Scientist: The surface in question is a patch of helices and adjoining loops on a LysM peptidoglycan-binding domain-containing protein from Pseudonocardia, and a nanobody covers it.

The target sequence is: MMSAGAVVGLGSVAEAAGGATARSAVPAATAEVTVRTGDTMWDVARRSAPGVDVSAVVERIVADNGLSTVSLRPGQILRVPAG

The starting nanobody is: QVQLVETGGGLVQPGGSLRLSCTASGFTISGKLMTWYRQAPGKQRELVAVILTRLGLTNYTDSVRGRFTISRDNTKNMVYLQMNSLKPEDTAVYYCNVLFSDSWGQGTQVTVSS

This is the structural model for those sequences.
Amino acid sequence: MMSAGAVVGLGSVAEAAGGATARSAVPAATAEVTVRTGDTMWDVARRSAPGVDVSAVVERIVADNGLSTVSLRPGQILRVPAG
Amino acid sequence: QVQLVETGGGLVQPGGSLRLSCTASGFTISGKLMTWYRQAPGKQRELVAVILTRLGLTNYTDSVRGRFTISRDNTKNMVYLQMNSLKPEDTAVYYCNVLFSDSWGQGTQVTVSS
């Protein structure tokens, strides 16, 4: 029932996390995750390394897992960057 | 200044083909996840295709898989969308962008009508 108006305004301030900045390097450490139903590669990448350039994270996932596609299937196991 | 300019839209009959072009300036597309989105009247903008420009790896929404092909030319800083076997439900304004960017170009209108 209550609107989160101040949060909405701060949402636009949170544009510092918008994709123009690649402020953090992709973490060297990794973990294994299971792809969920409906996950895209970029969903997994954002979840595994929030605030890191999504393209860089995807390239690292592709390399670490020997992938030839960015398509994912539910249940697929991926080694992903984890900080 | 970052700009994305979409061209190549038009009116085409069902079953026809169009090739859209996206010219990027102010940044290099290489190393990015580049996308095509579309927005039909009264609907939300939806992701159509994505390409990881360095490696050429692609993905598509199910409704266009097998009919649309995203590609790029990193040296010309351009992204393309080849659209074959067009259907009336493909009618929309098509936009090129970097994945998760809020900075949209004007788009290019594609109309599929008999």
């Amino acid at each position: 029932m209550m609107s989160a108006g101040a949060v909405v305004g701060l949402g636009s301030v949170a544009e510092a996390a918008g994709g123009a900045t690649a402020r953090s390097a992709v973490p060297a450490a990794t973990a294994e995750v299971t792809v969920r139903t409906g996950d895209t590669m970029w969903d997994v990448a954002r979840r595994s390394a929030p605030g890191v350039d999504v393209s860089a994270v995807v390239e690292r996932i592709v390399a670490d897992n020997g992938l030839s596609t960015v398509s994912l299937r539910p249940g697929q196991i991926l080694r992903v960057p984890a900080g | 200044q970052v700009q994305l300019v979409e061209t190549g839209g038009g009116l085409v009959q069902p079953g026809g083909s169009l090739r859209l072009s996206c010219t990027a300036s102010g940044f290099t597309i290489s190393g990015k996840l580049m996308t095509w989105y579309r927005q039909a009247p009264g609907k939300q903008r939806e992701l159509v295709a994505v390409i990881l420009t360095r490696l050429g790896l692609t993905n598509y929404t199910d409704s266009v898989r097998g009919r649309f092909t995203i590609s790029r030319d990193n040296t010309k800083n351009m992204v393309y969308l080849q659209m074959n076997s067009l259907k009336p439900e493909d009618t929309a304004v098509y936009y090129c962008n970097v994945l998760f960017s809020d900075s949209w170009g004007q788009g290019t209108q594609v109309t599929v009508s008999s």

Numbering runs sequentially along each chain, without an antibody scheme. What touches what?

Colleague: Every structure and binding change here is a computational prediction, not an observation. The binder's Leu47, Val50, Leu99 and Phe100 gather around the target's Trp42. Its CDR1 meets target Val54 and Ser55, while CDR2 stretches from target Glu59 to the loop ending at Ser71. Each step mutates the parent, the best binder so far, and is judged against it.

Scientist: What does Leu33Asp do to binding?

Colleague: Decline, and a large one is predicted. Leu33, in CDR1, packs against target Val54 and Ser55 and hydrogen-bonds to Ser55 through its backbone. The variant has no reliable pose. Aspartate keeps that backbone, so the likely cost is a charge replacing nonpolar packing.

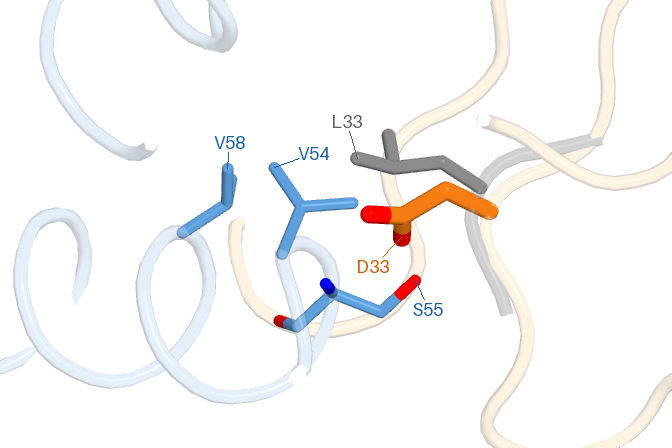
Leu33Asp laid onto the parent's pose near Val54, Ser55 and Val58, with the old side chain gray, the new one orange and target residues blue. Here and below, any dashes link polar atoms that lie close in one sampled model; the text follows the consensus of the predictions, so the two can differ.

Scientist: Does Arg54His improve recognition of the target?

Colleague: No, predicted recognition worsens. The binder's Arg54, in CDR2, forms a salt bridge with target Glu59. Histidine is shorter and mostly neutral, so it probably cannot replace that pairing, and the complex becomes uncertain.

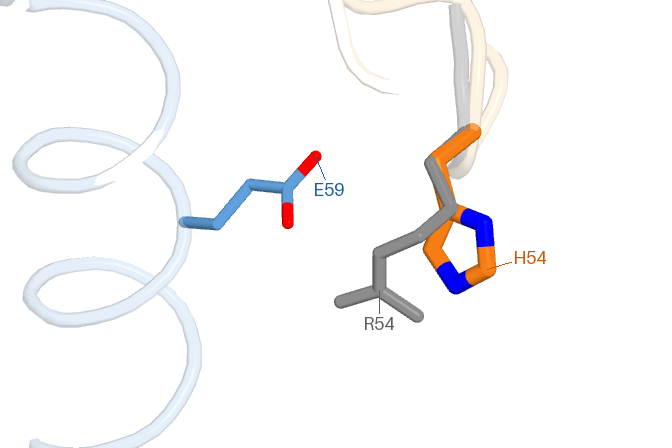
Arg54His on the parent's pose, with target Glu59.

Scientist: Would someone be right to think Leu52Ser binds more poorly than the parent?

Colleague: Yes, according to the prediction. Leu52, in CDR2, rests against target Glu59. Serine offers much less surface to pack with, which may be why no convincing pose emerges.

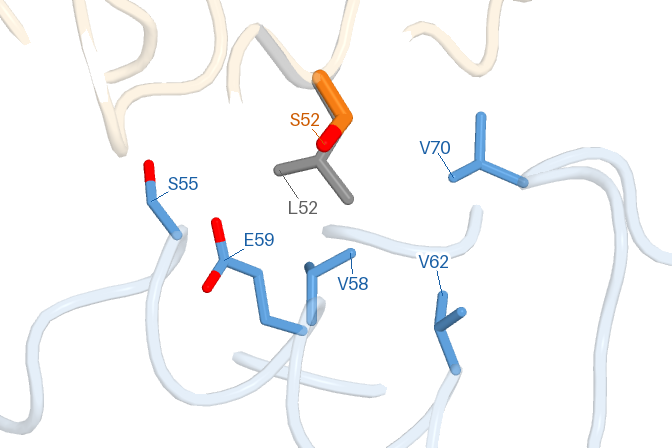
Leu52Ser on the parent's pose, near target Val58 and Glu59.

Scientist: Which way, if any, does binding move with Arg54Thr?

Colleague: Downward, as modelled, and the binder's placement is unclear. Threonine has neither the reach nor the charge for target Glu59. Together with the histidine result, this suggests the salt bridge matters.

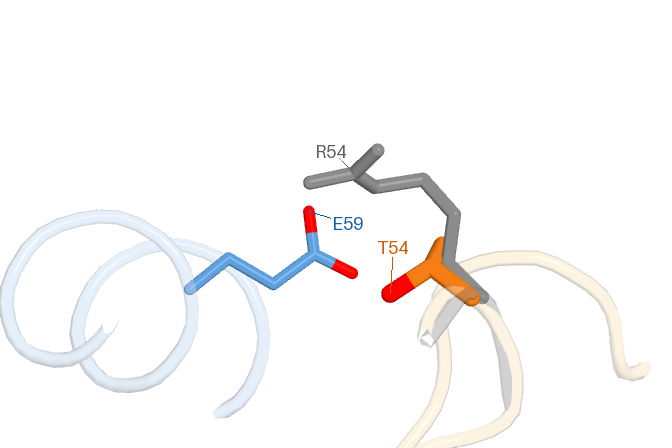
Arg54Thr on the parent's pose, with target Glu59.

Scientist: Does Lys32Arg+Leu52Gln retain less affinity than the parent?

Colleague: Yes, it is predicted to retain less, with no dependable pose. Lys32, in CDR1, only grazes target Ser55, and arginine preserves its charge. Glutamine puts a polar group where Leu52 meets target Glu59. That echoes the serine result, but the two mutations cannot be separated.

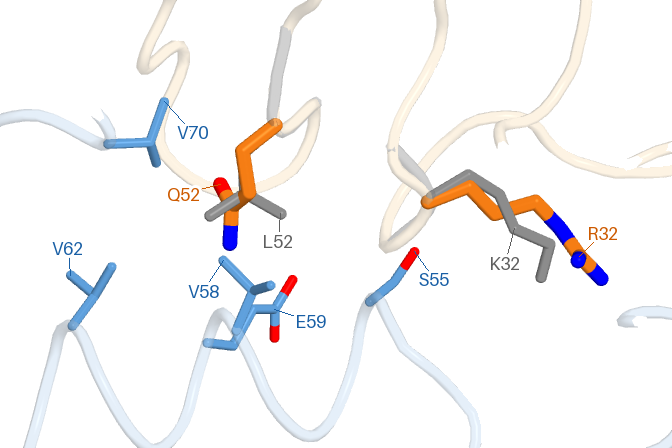
Lys32Arg+Leu52Gln on the parent's pose, near target Ser55, Val58 and Glu59.

Scientist: Is Lys32Gln+Leu33Asn likely to make the binder stickier?

Colleague: No, it is expected to be less sticky. The pair removes a charge at the interface edge and turns the leucine against target Val54 and Ser55 polar. No pose is trustworthy. Lost packing is plausible, though either mutation could contribute. The starting design remains the parent.

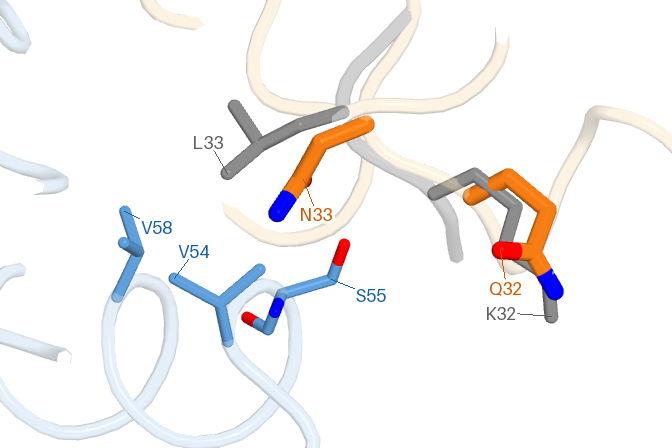
Lys32Gln+Leu33Asn on the parent's pose, near target Val54, Ser55 and Val58.

Scientist: How would you sum up Asn59Asp?

Colleague: Improvement, predicted to be large. The binder's Asn59, in CDR2, packs against and hydrogen-bonds to target Ser71, and aspartate does the same. The contacts therefore don't explain the gain, although a carboxylate may accept a stronger hydrogen bond than an amide. This variant becomes the parent.

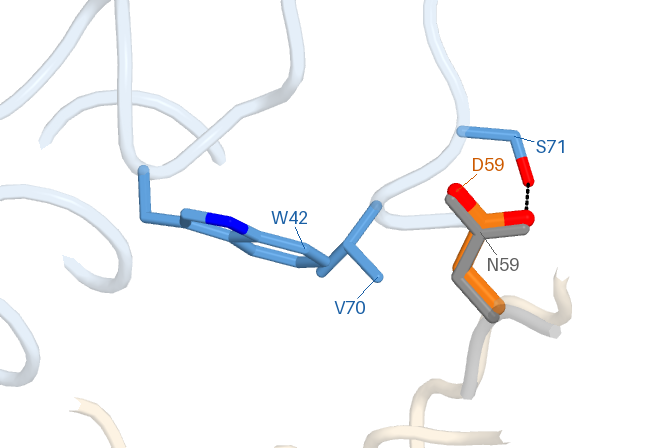
Asn59Asp with target Trp42, Val70 and Ser71.

Scientist: Does Leu52Ile give better recognition?

Colleague: No, computed recognition is far worse. In this parent, Leu52 touches target Val58 and Glu59. Isoleucine keeps Val58 but trades Glu59 for Val70. The binder shifts, and target Trp42 loses the framework's Leu47 while gaining Leu33. Isoleucine branches closer to the backbone, so shape seems to matter as well as hydrophobicity.

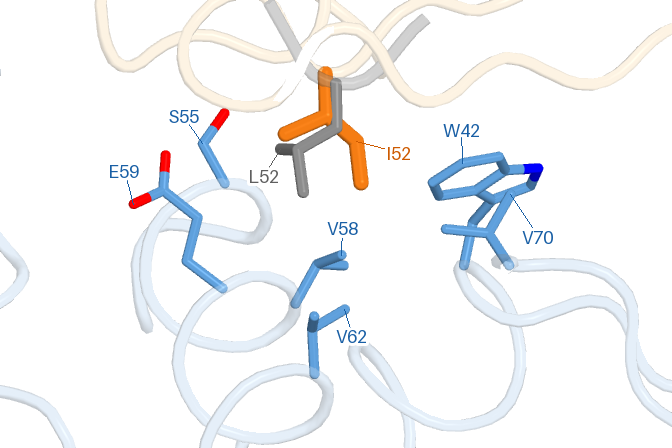
Leu52Ile among target Trp42, Val58, Glu59 and Val70.

Scientist: In your opinion, is Leu33Trp a poorer binder than the parent?

Colleague: Yes, far poorer in the prediction, which finds no settled pose. Tryptophan is hydrophobic, but its double ring may be too bulky for the space leucine fills against target Val54 and Ser55.

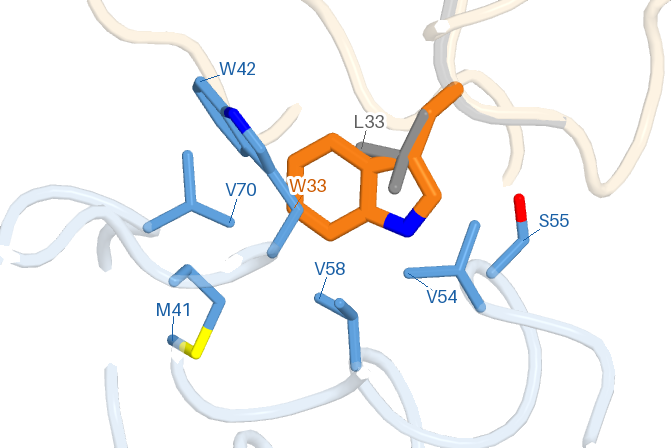
Leu33Trp on the parent's pose, near target Trp42, Val54, Ser55 and Val58.

Scientist: What is the direction of any change with Leu33Met+Leu57Ser?

Colleague: Steeply downward, as computed, and the new contacts cannot be trusted. Leu57, in CDR2, nestles among target Val62, Ser68, Thr69 and Val70, a space serine would leave partly empty. Methionine changes the shape presented to target Val54 and Ser55. Either or both could be responsible.

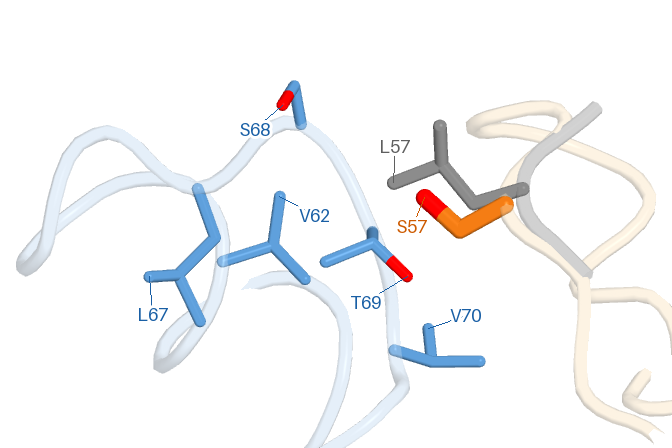
Leu57Ser on the parent's pose, beside target Val62 and Leu67 through Val70.

Scientist: Does Leu57Ile+Leu99Trp hold less affinity than the parent?

Colleague: Yes, much less is predicted, without a credible pose. Isoleucine moves the branch point facing the target's loop, while tryptophan enlarges Leu99, the CDR3 residue lying against target Trp42. Both keep their hydrophobic character, so poor fit is the likely problem, at one site or both.

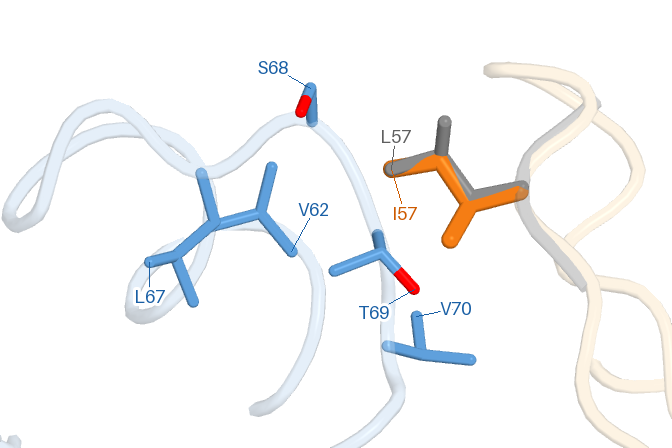
Leu57Ile on the parent's pose, beside target Val62 and Leu67 through Val70.

Scientist: Should Phe100Ile make it stickier?

Colleague: No, it is expected to be far less sticky. Phe100, in CDR3, contacts target Trp42, Arg46 and Val54. A flat aromatic ring suits tryptophan and arginine neighbors, and isoleucine presumably cannot cover the same surface. The variant's placement is unresolved.

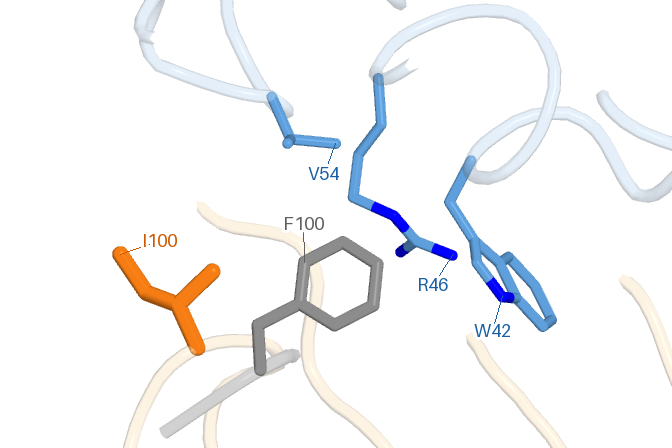
Phe100Ile with target Trp42, Arg46 and Val54.

Scientist: Give me a verdict on Leu57Lys.

Colleague: Decline, a severe one in the prediction, with no reliable pose. Lysine brings a flexible, charged chain to leucine's place between target Val62 and Val70. This single mutation shows that position 57 is sensitive on its own, probably because it needs close nonpolar packing.

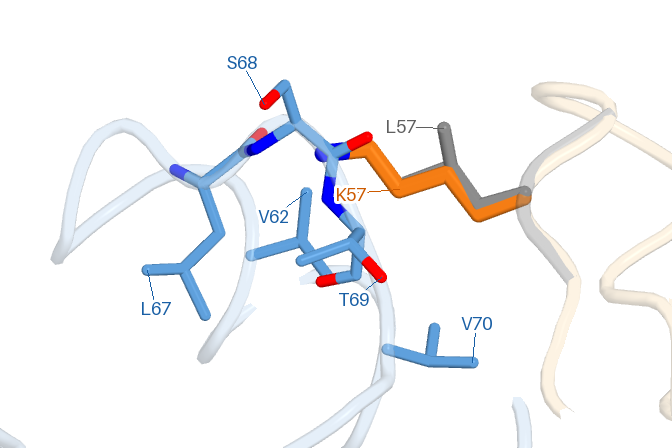
Leu57Lys on the parent's pose, beside target Val62 and Leu67 through Val70.

Scientist: Is recognition improved by Leu52Lys+Asp59Thr?

Colleague: No, modelled recognition is much worse, and no clear pose remains. Lysine might seem suited to target Glu59, but it replaces a leucine that also packs against Val58. Threonine meanwhile removes the carboxylate bonded to target Ser71. Their shares of the loss are unknown.

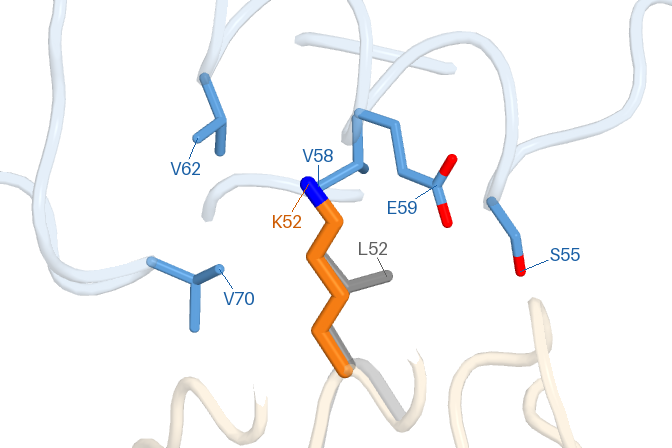
Leu52Lys on the parent's pose, near target Val58, Glu59 and Val70.

Scientist: Would you agree with someone who expects Leu55Trp+Phe100Tyr to bind more poorly?

Colleague: No, it is predicted to bind more strongly. The binder's Leu55, in CDR2, touches target Val62, and tryptophan covers Glu59 as well. Tyrosine keeps the ring's contacts with target Trp42, Arg46 and Val54 and adds a hydrogen bond to Arg46. The pose shifts, bringing Leu52 against target Val70. Neither mutation can take sole credit, and both pass into the new parent.

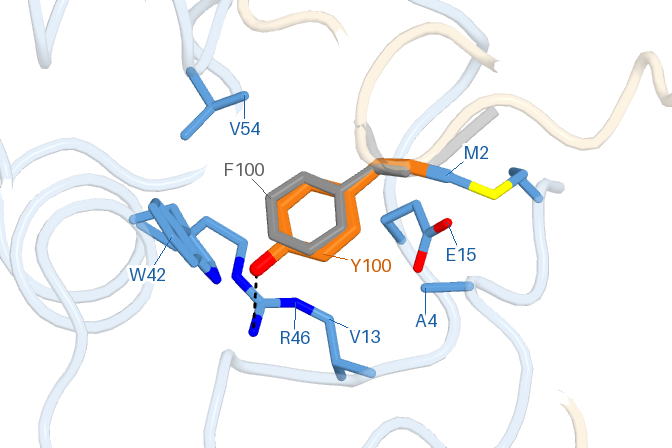
Phe100Tyr near target Trp42, Arg46 and Val54, with the old binder laid onto the new pose.

Scientist: Which way does Tyr100Lys take binding?

Colleague: Sharply downward in the model, leaving the pose in doubt. Lysine gives up the ring against target Trp42 and Val54, along with the hydroxyl, and would put a positive charge near target Arg46. With the isoleucine result, that points to a need for an aromatic side chain.

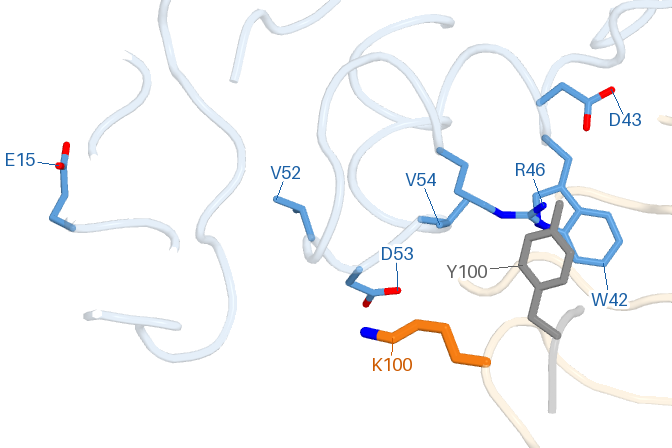
Tyr100Lys with target Trp42, Asp43, Arg46 and Val54.

Scientist: Does Leu57Val retain less affinity than the parent?

Colleague: Yes, far less is computed, and the binder has no convincing placement. Valine is nonpolar but shorter and branched near the backbone, so it may fall short of target Val62 and the Ser68 to Val70 stretch. Even a conservative mutation is costly here.

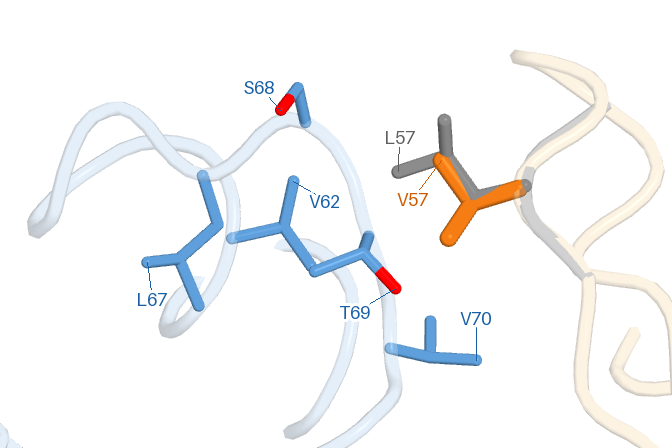
Leu57Val on the parent's pose, beside target Val62 and Leu67 through Val70.

Scientist: Is Thr58Ile+Asp59Asn likely to be stickier?

Colleague: No, less sticky is the prediction. The binder's Thr58, in CDR2, brushes target Thr69, Val70 and Ser71, whereas isoleucine brushes only Val70. Asparagine keeps the hydrogen bond to Ser71 but loses the packing. The binder shifts, and Leu52 leaves target Val58. Undoing the earlier aspartate gain probably hurts, though isoleucine may contribute.

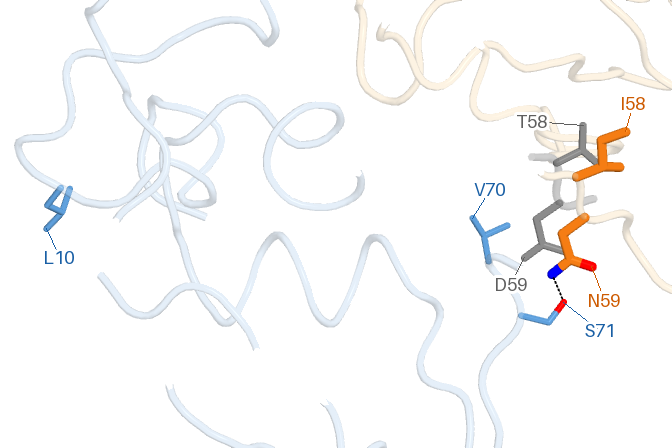
Thr58Ile+Asp59Asn near target Val70 and Ser71.

Scientist: And Gly31Arg?

Colleague: Improvement, as predicted. Gly31, in CDR1, has no side chain and makes only glancing contact with target Ser55 and Glu59. Arginine packs against Glu59 and forms a salt bridge with it, with some shift in the pose. A second positive partner for that glutamate, alongside the binder's Arg54, plausibly explains the gain. This mutation is kept.

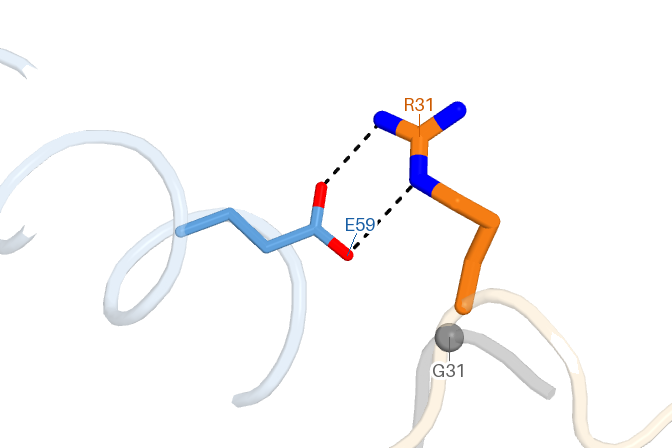
Gly31Arg with target Glu59.

Scientist: Which design comes out best overall?

Colleague: The one carrying Gly31Arg+Leu55Trp+Asn59Asp+Phe100Tyr. It is predicted to bind far better than the starting nanobody, and its interface is modelled with confidence.

Its sequence is: QVQLVETGGGLVQPGGSLRLSCTASGFTISRKLMTWYRQAPGKQRELVAVILTRWGLTDYTDSVRGRFTISRDNTKNMVYLQMNSLKPEDTAVYYCNVLYSDSWGQGTQVTVSS

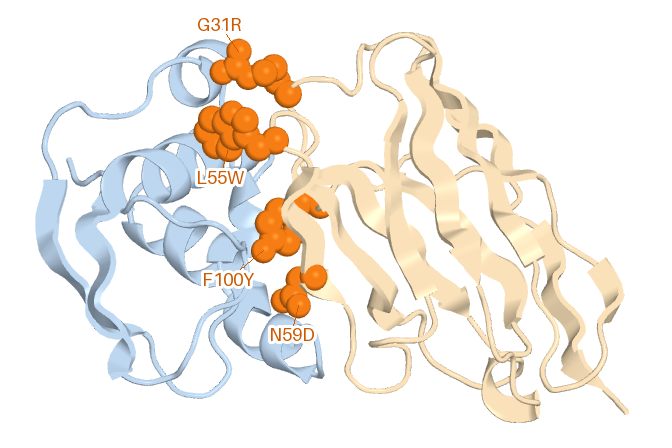
The final complex, with the target pale blue, the binder pale orange and side chains that differ from the start as orange spheres.

Scientist: So what does this target want from a binder?

Colleague: The predictions favor closely fitted hydrophobic packing with a few well-placed charges. Target Glu59 suits arginines at binder positions 31 and 54, and target Ser71 suits aspartate at binder position 59.

Target Trp42 is covered by the binder's Leu47, Val50 and Leu99 and by an aromatic ring at 100, which also meets target Arg46 and Val54. Tyrosine there and tryptophan at binder position 55, over target Glu59 and Val62, are favored as a pair. The tyrosine's hydrogen bond is absent from the final model, so the ring is the better-supported feature.

Leucine is preferred at three binder positions: 33 against target Ser55 and Val58, 52 against Val58, Glu59 and Val70, and 57 against Val62, Ser68 and Thr69. The predictions argue against making those leucines polar or charged, adding bulk at 33, or shortening Arg54 and removing its charge. They also disfavor losing the ring at 100, and even such mild-looking swaps as isoleucine at 52 or valine at 57.